The starting design is an antibody Fv that sits on a PemK-like, MazF-like toxin from a Pseudonocardiales type II toxin-antitoxin system. Loops from both chains surround a short, positively charged helical stretch of this target.

Target sequence: MRRGEVWHYEPVIARAGQSTTRLIVSADSINRNEALPVVYVMHVVDSDPASLLAVRIGEQGWALATEIDRPVRKRLTEKLGEATTAEMEQVDAALRAVFDV

Starting design: VH: DVQLQESGPSLVKPSQTLSLTCSVTGDSIKSGYWSWIRKFPGNRLEYMGFVNSDGSTSYNPSLKSRISITRDTSKNQYYLDLNSVTTEDTATYYCANRFGEYWGQGTLVTVSA VL: DIVLTQSPATLSVTPGNSVSLSCRASQSVEDELHWYQQKSHESPRLLIKYASQSLSGIPSRFSGSGSGTDFTLSINSVETEDFGMYFCQQDYSLISTFGGGTKLEIK

The two are predicted to dock like this:
């Protein structure tokens, strides 16, 4: 798993209308550390939320900087694709805005 | 229905490589996690490792220098190679999917001179 | 490694009575705890996943509870086919670990 990868998330309880797509946003030093059971992600939704804190990720949808989570790695079951460098620059800007850094 | 079936030798000599095959039907090994687990005499279960959907692997640190898990997606099979076996590797070997919803029947492998 | 401690090691019960089996983790595994039954000469059978989720085809007398470090498998009104070994598994870490098991036997 690497920063900028898009993965399918397998939920404990499947609920209609809830996204199962996640963008990895944790640093690769966290992602490569197999002793850490989690990674940090943004939720990716399939409807445009019309928000400056949402970033279009190709055909995967909109990554929400306001919806950050730390799933267990083993719940990320299928790599779906990767964000481009330009998309990740926008993700970085959205995350800086959310965290005021 | 998902089915898993282990195959391979039941007897292996010390210092040899134990090689097993898991044949999967009813699901694709291109999705999810696919595991090898063994049960020692005395009912102790050990998780050996897995192959992920992207072909990457993770191994139990106690086995890391000796274990290899590979796959052939065209045959829908994945494999265990355990090098340099000793009598302490005598166990029943299982293949299983990520949640342990589906297990093979198990194959007893005895390591004996 | 996350160590799972199951207790008791052996539990003798008369059919019709109810029992509880304990699994304790050395650190939090959140809800990533699964319960298995294994009878002699059989493969493990998943009873409960994610600490408390029922599975199709598993009798309703089996239930799970707990989160974090303390987990319980409950069997309401034990039947003769329930005797055998019971294992917990944590799937929180990248490499899973199993408990030492509880043997459920007829009293």
């Amino acid at each position: 798993m690497r920063r900028g990868e898009v993965w399918h998330y397998e939920p404990v309880i499947a609920r209609a209308g809830q996204s199962t797509t996640r963008l990895i946003v944790s640093a690769d030093s966290i992602n490569r550390n197999e002793a850490l059971p989690v990674v940090y992600v943004m939720h990716v939704v399939d409807s445009d939320p019309a928000s400056l804190l949402a970033v279009r990720i190709g055909e995967q949808g909109w990554a929400l900087a306001t919806e950050i989570d730390r799933p267990v790695r083993k719940r990320l079951t299928e790599k779906l694709g990767e964000a481009t460098t330009a998309e990740m620059e926008q993700v970085d800007a959205a995350l800086r805005a959310v965290f005021d850094v | 229905d998902v089915q898993l079936q282990e195959s391979g030798p039941s007897l292996v000599k010390p210092s040899q490589t134990l090689s097993l095959t898991c044949s999967v039907t009813g699901d694709s090994i291109k999705s999810g996690y696919w595991s090898w687990i063994r049960k020692f005499p005395g009912n102790r279960l050990e998780y050996m490792g897995f192959v992920n959907s992207d072909g990457s692997t993770s191994y139990n640190p106690s086995l890391k220098s000796r274990i290899s898990i590979t796959r052939d997606t065209s045959k829908n099979q994945y494999y265990l190679d355990l090098n340099s076996v000793t009598t302490e590797d005598t166990a029943t070997y299982y293949c299983a999917n990520r949640f342990g919803e589906y297990w093979g029947q198990g194959t007893l492998v005895t390591v004996s001179a | 490694d996350i160590v799972l401690t199951q207790s008791p090691a052996t539990l003798s019960v008369t059919p019709g009575n109810s029992v509880s089996l304990s699994c304790r983790a050395s650190q939090s595994v959140e809800d990533e705890l699964h319960w298995y039954q294994q009878k002699s000469h059989e493969s493990p059978r998943l009873l409960i996943k994610y600490a408390s989720q029922s599975l199709s085809g598993i009798p309703s007398r089996f239930s799970g509870s707990g989160s974090g470090t303390d987990f319980t498998l409950s069997i309401n009104s034990v039947e003769t086919e329930d005797f055998g070994m019971y294992f917990c598994q944590q799937d929180y870490s990248l490499i899973s670990t199993f408990g030492g098991g509880t043997k459920l036997e007829i009293k």

Numbering is sequential along each chain, and residues without a heavy-chain or light-chain label belong to the target. Lys74 lies at the center, contacted by both chains, while acidic light-chain residues form salt bridges with it, Arg70 and Arg75. All structures and outcomes here are computed predictions, not measurements.

The first variant is light-chain Y50N+L94R. The CDR-L2 tyrosine rests against Val12 and Arg75, and the CDR-L3 leucine against Glu34 and Lys74. Predicted affinity decreases, so the starting design remains the baseline. The asparagine hydrogen-bonds to Arg75, but the new arginine lies beside Arg73, where like charges may repel.

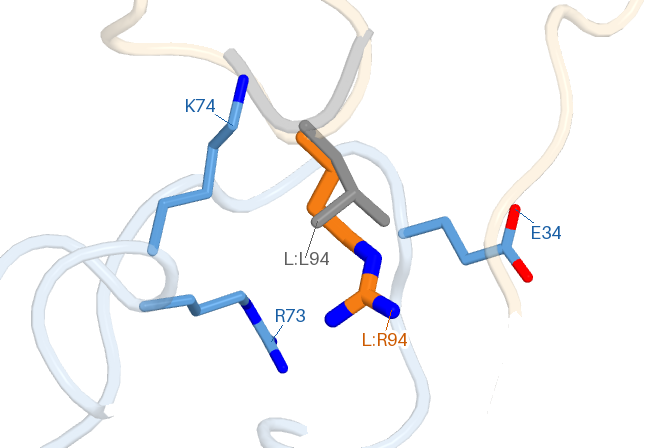
Light-chain L94R, with the old side chain gray, the new one orange, and target Glu34, Arg73 and Lys74 blue. Only one of the repeated predictions is pictured each time, with dashes for its possible hydrogen bonds; the description keeps to bonds found in a majority of the models.

Light-chain S93M+L94D replaces the same leucine and a serine that grazes Pro37 and Lys74. This variant scores above the baseline and takes its place. The methionine lies against Ala35 and Pro37, the aspartate forms a salt bridge with Arg73, and the heavy chain gains hydrogen bonds to Thr77 and Glu78. Added packing and complementary charge could both contribute.

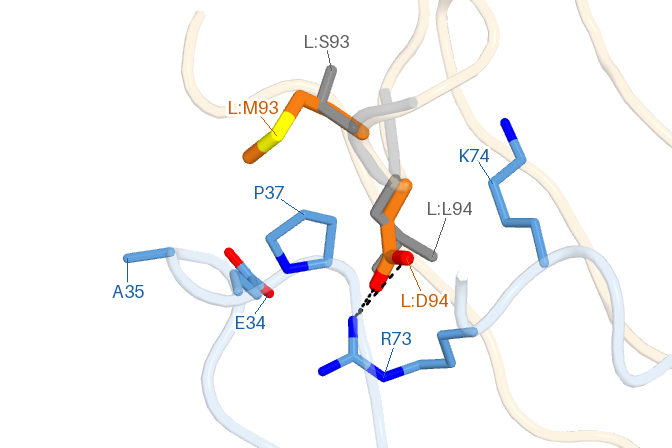
Light-chain S93M+L94D with target Glu34, Ala35, Pro37, Arg73 and Lys74.

Heavy-chain R98N changes a CDR-H3 arginine that contacts Lys74 and hydrogen-bonds to its backbone. Predicted affinity increases, and the mutation is carried forward. The asparagine only brushes Thr77, which heavy-chain Phe99 now contacts. The likely benefit is removing a positive charge next to Lys74.

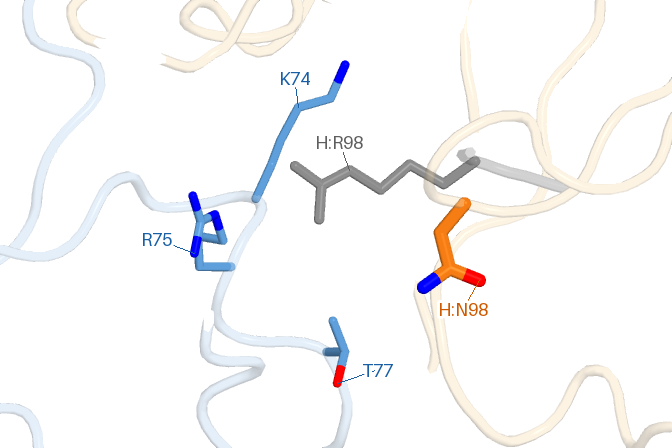
Heavy-chain R98N with target Lys74, Arg75 and Thr77.

Heavy-chain S53N + light-chain D91T alters a CDR-H2 serine bonded to the Thr77 backbone and a CDR-L3 aspartate paired with Lys74. The predicted effect is strongly negative. The variant cannot be placed reliably on the target, so its contacts are unknown. Losing the charge partner of Lys74 is plausible as a cause, but either mutation could be responsible.

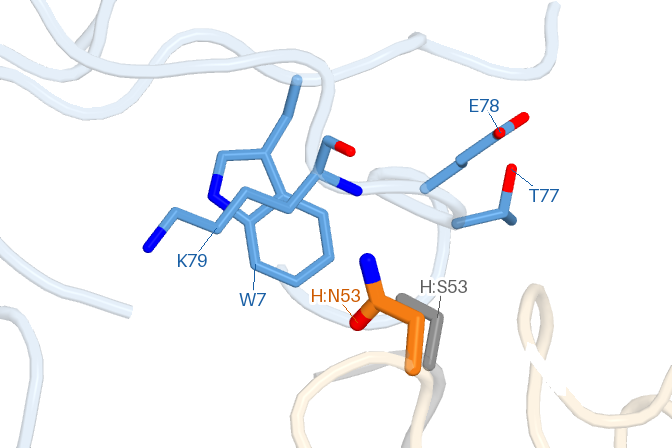
Heavy-chain S53N, laid onto the earlier design's pose, with target Trp7, Thr77, Glu78 and Lys79.

Light-chain Q53R+D91I+Y92F changes that same aspartate, a glutamine bonded to the Val12 backbone, and a tyrosine lying on Pro37 and Val72. It scores below the baseline. The arginine contacts Val12 and Ile13 and the phenylalanine keeps the tyrosine's packing, but the isoleucine hardly reaches Lys74. That lysine loses its salt bridge and its hydrogen bond with light-chain Ser96, probably the main cost.

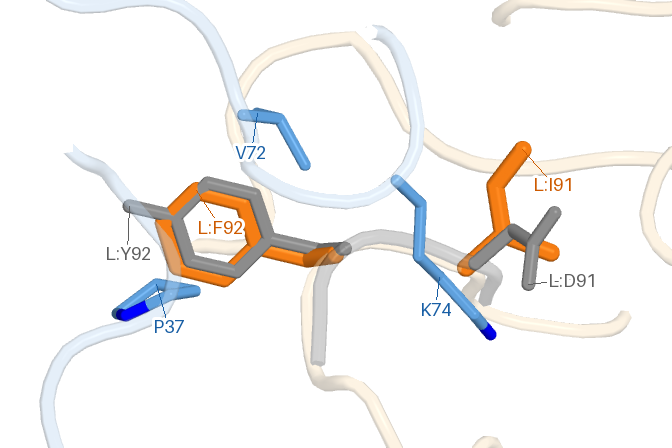
Light-chain D91I+Y92F with target Pro37, Val72 and Lys74.

Light-chain Y92S changes only the CDR-L3 tyrosine over Pro37 and Val72. Predicted affinity decreases sharply. Serine scarcely touches either residue, and other losses include the salt bridge from light-chain Glu30 to Arg70. This nonpolar patch seems to need a large side chain.

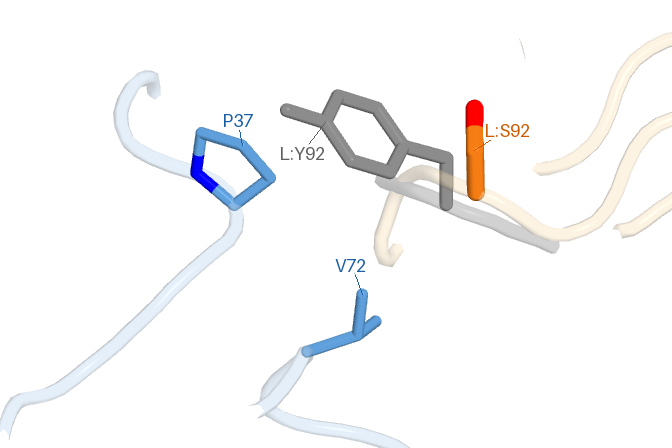
Light-chain Y92S with target Pro37 and Val72.

Heavy-chain S31K replaces a CDR-H1 serine that hydrogen-bonds to Glu78. The variant scores about level with the baseline and is not kept. Lysine leans on Glu78 without a salt bridge, apparently an even trade.

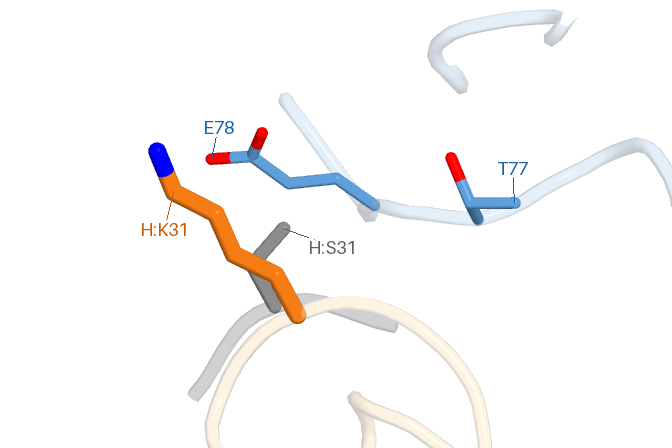
Heavy-chain S31K with target Thr77 and Glu78.

Light-chain Q53V swaps the CDR-L2 glutamine bonded to the Val12 backbone. The predicted effect is neutral, and the baseline stands. Valine makes only marginal contact with Val12, suggesting that the hydrogen bond is worth little.

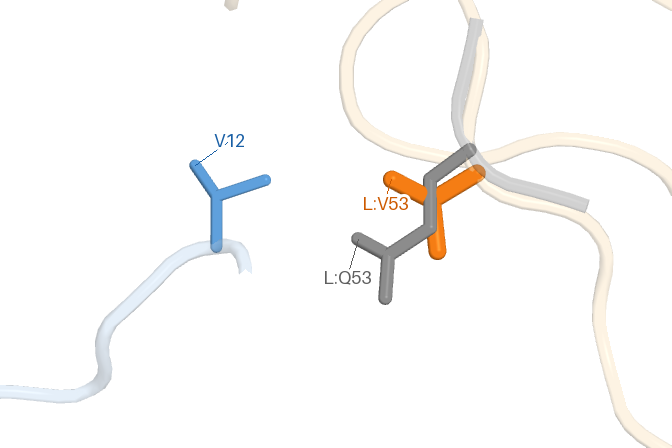
Light-chain Q53V with target Val12.

Light-chain Y50I replaces the tyrosine against Val12 and Arg75. Predicted affinity is essentially unchanged, and the tyrosine stays. Isoleucine keeps both contacts, so a ring appears unnecessary here.

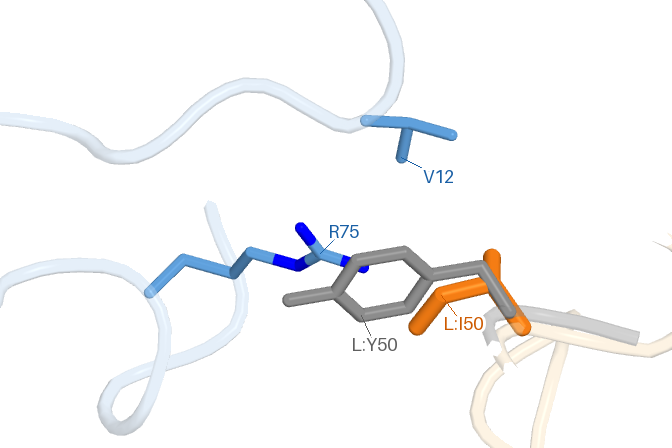
Light-chain Y50I with target Val12 and Arg75.

Light-chain Y92V returns to the tyrosine covering Pro37 and Val72. It scores far below the baseline. Valine holds Val72 but loses Pro37, which suggests that nonpolar character is not enough without the reach to span both.

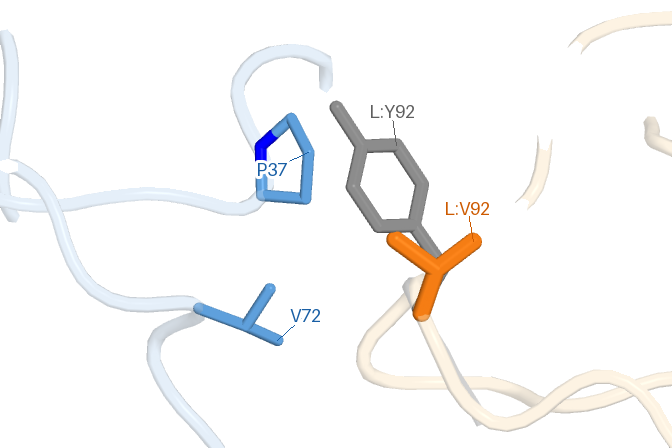
Light-chain Y92V with target Pro37 and Val72.

Heavy-chain S31A+F50W + light-chain Y92W changes the serine bonded to Glu78, a CDR-H2 phenylalanine grazing Lys74, and the tyrosine over Pro37 and Val72. The combination is expected to hurt. Alanine touches Glu78, the heavy-chain tryptophan still only grazes Lys74, and the light-chain tryptophan adds Val38 to the tyrosine's contacts. Light-chain Asp94 loses its salt bridge with Arg73, so the bulkier rings may shift the fit, though no single mutation can be blamed.

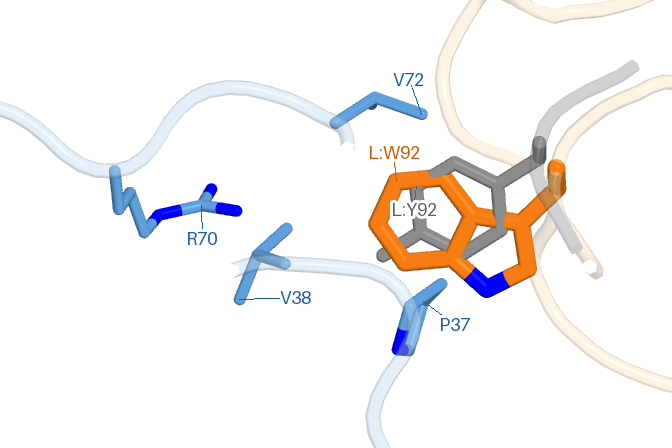
Light-chain Y92W with target Pro37, Val38, Arg70 and Val72.

Light-chain D94E lengthens the acidic side chain paired with Arg73. Predicted affinity decreases. Glutamate keeps the backbone hydrogen bond to Lys74 and touches Arg73, but forms no salt bridge. The extra methylene may leave its charge poorly placed.

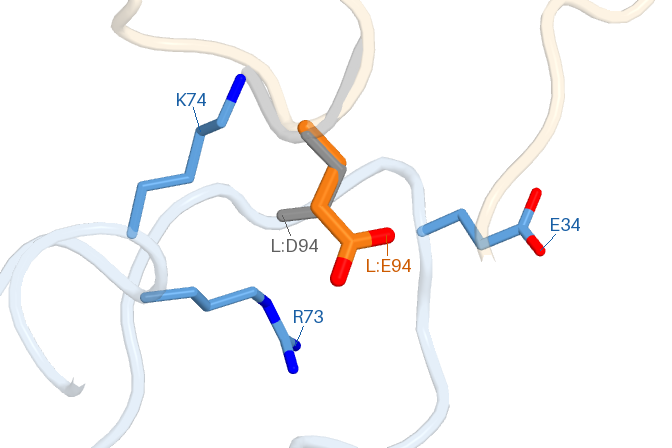
Light-chain D94E with target Glu34, Arg73 and Lys74.

Light-chain Y50G removes the side chain resting on Val12 and Arg75. The variant scores on a par with the baseline, which is retained. Glycine hardly contacts Val12, but heavy-chain Phe99 now meets Arg75 and may compensate.

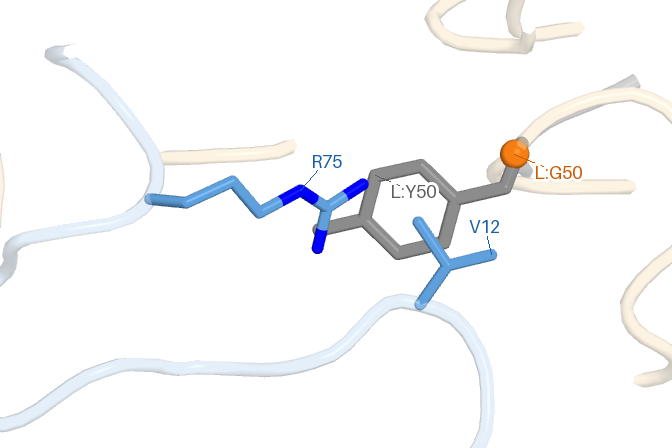
Light-chain Y50G with target Val12 and Arg75.

Heavy-chain S31K+S56D + light-chain Q53V replaces the serine bonded to Glu78, a CDR-H2 serine with no consistent target contact, and the glutamine bonded to Val12. The predicted effect is positive, and this becomes the baseline. The lysine now forms a salt bridge with Glu78, while the aspartate just reaches Met1 and the valine skims Val12. Heavy-chain Tyr33 gains hydrogen bonds to the Arg73 and Leu76 backbones. Since the lysine and valine are each neutral alone, the gain may come from the aspartate or from the combination.

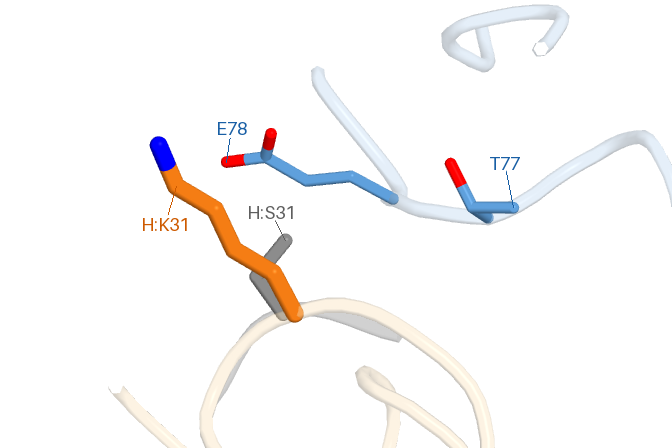
Heavy-chain S31K with target Thr77 and Glu78.

Heavy-chain Y33N+D54E changes that CDR-H1 tyrosine, which also lies against Lys74 and Thr77, and an aspartate resting on Trp7 near Glu5. Predicted affinity holds about steady, and neither mutation is kept. The asparagine only brushes Lys74, while the glutamate contacts Trp7 and Lys79. New contacts from heavy-chain Asn98 and Phe99 to Lys74 may help offset the missing ring.

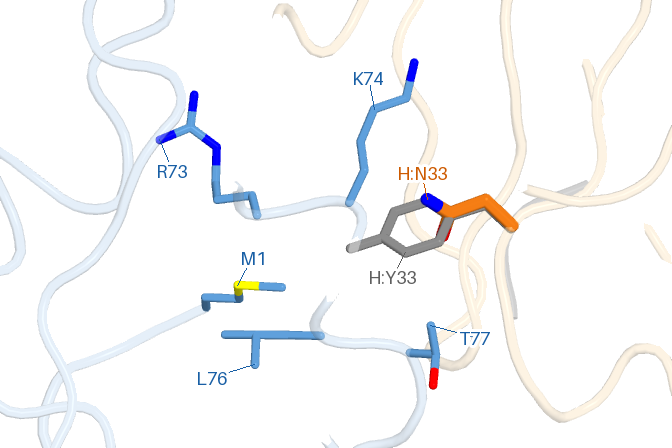
Heavy-chain Y33N with target Met1, Arg73, Lys74, Leu76 and Thr77.

Heavy-chain F50G removes a phenylalanine that, in the current baseline, sits against Lys74. The mutation is expected to hurt. Glycine makes no lasting contact, and heavy-chain Tyr33 loses both bonds to the target backbone. The ring probably helps enclose the lysine and position that tyrosine.

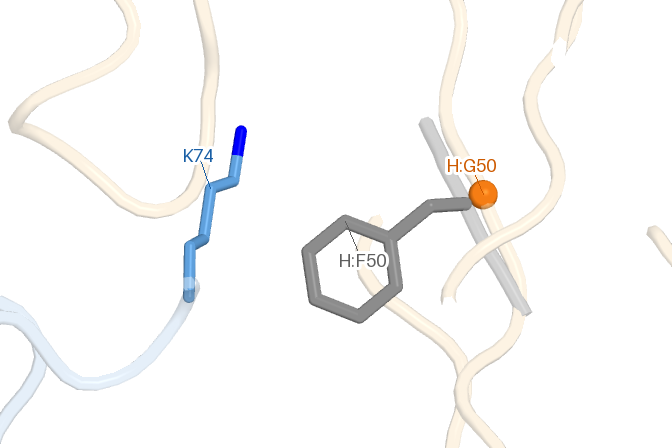
Heavy-chain F50G with target Lys74.

Heavy-chain Y33E replaces the tyrosine that contacts Arg73, Lys74, Leu76 and Thr77. This variant scores below the baseline. Glutamate touches only Lys74, without a salt bridge, and heavy-chain Phe50 loses its packing there. Unlike in the asparagine variant, no new contacts appear, which may explain the difference.

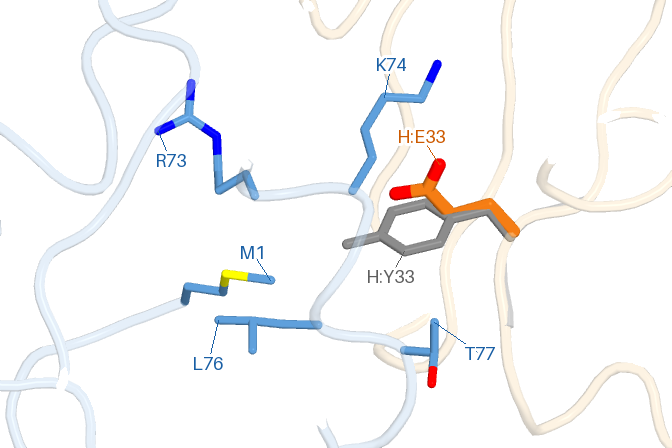
Heavy-chain Y33E with target Met1, Arg73, Lys74, Leu76 and Thr77.

Light-chain D94Y exchanges the aspartate paired with Arg73 for an aromatic residue. The predicted effect is negligible, leaving the baseline in place. Tyrosine keeps the backbone hydrogen bond and spreads across Glu34, Arg73 and Lys74, so packing seems able to stand in for the salt bridge.

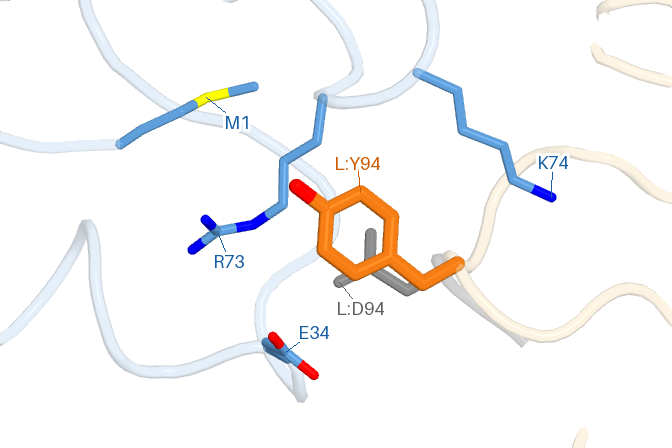
Light-chain D94Y with target Met1, Glu34, Arg73 and Lys74.

The best design carries heavy-chain S31K+S56D+R98N and light-chain Q53V+S93M+L94D. It scores far above the starting design, and its interface is predicted with confidence.

Final design: VH: DVQLQESGPSLVKPSQTLSLTCSVTGDSIKKGYWSWIRKFPGNRLEYMGFVNSDGDTSYNPSLKSRISITRDTSKNQYYLDLNSVTTEDTATYYCANNFGEYWGQGTLVTVSA VL: DIVLTQSPATLSVTPGNSVSLSCRASQSVEDELHWYQQKSHESPRLLIKYASVSLSGIPSRFSGSGSGTDFTLSINSVETEDFGMYFCQQDYMDISTFGGGTKLEIK

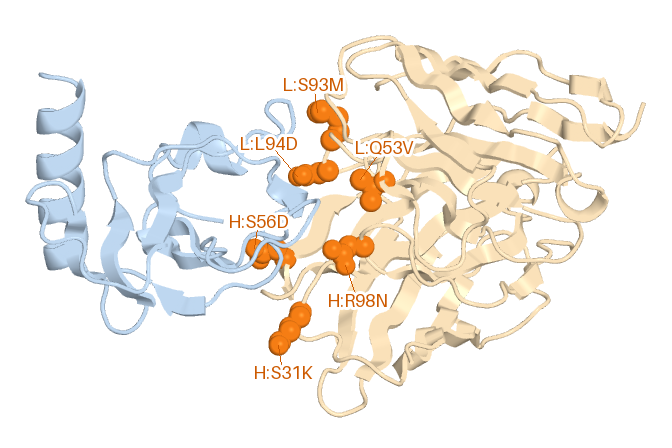
The final complex, with the target pale blue, the binder pale orange, and side chains that differ from the start as orange spheres.

The predictions favor a binder that surrounds Lys74 and its basic neighbors with acidic and aromatic side chains. Light-chain Asp91 pairs with Lys74, and both variants that replace it fare worse, although each carries other mutations. Light-chain Glu30 and Glu32 pair with target Arg70 and Arg75. The clearest preference is for a large ring at light-chain 92, ideally the existing tyrosine, spanning Pro37 and Val72. Light-chain 94 suits aspartate or tyrosine, alongside methionine at light-chain 93. Heavy-chain Phe50 and Tyr33 enclose target Lys74, neutral asparagine is preferred to arginine at heavy-chain 98, and heavy-chain Lys31 can pair with target Glu78. Light-chain 50 and 53 tolerate smaller side chains.

The predictions argue against positive charge beside Arg73 or Lys74, small residues at light-chain 92, and glycine at heavy-chain 50. Negative charge also needs suitable geometry: glutamate at light-chain 94 or heavy-chain 33 forms no salt bridge and lowers predicted affinity.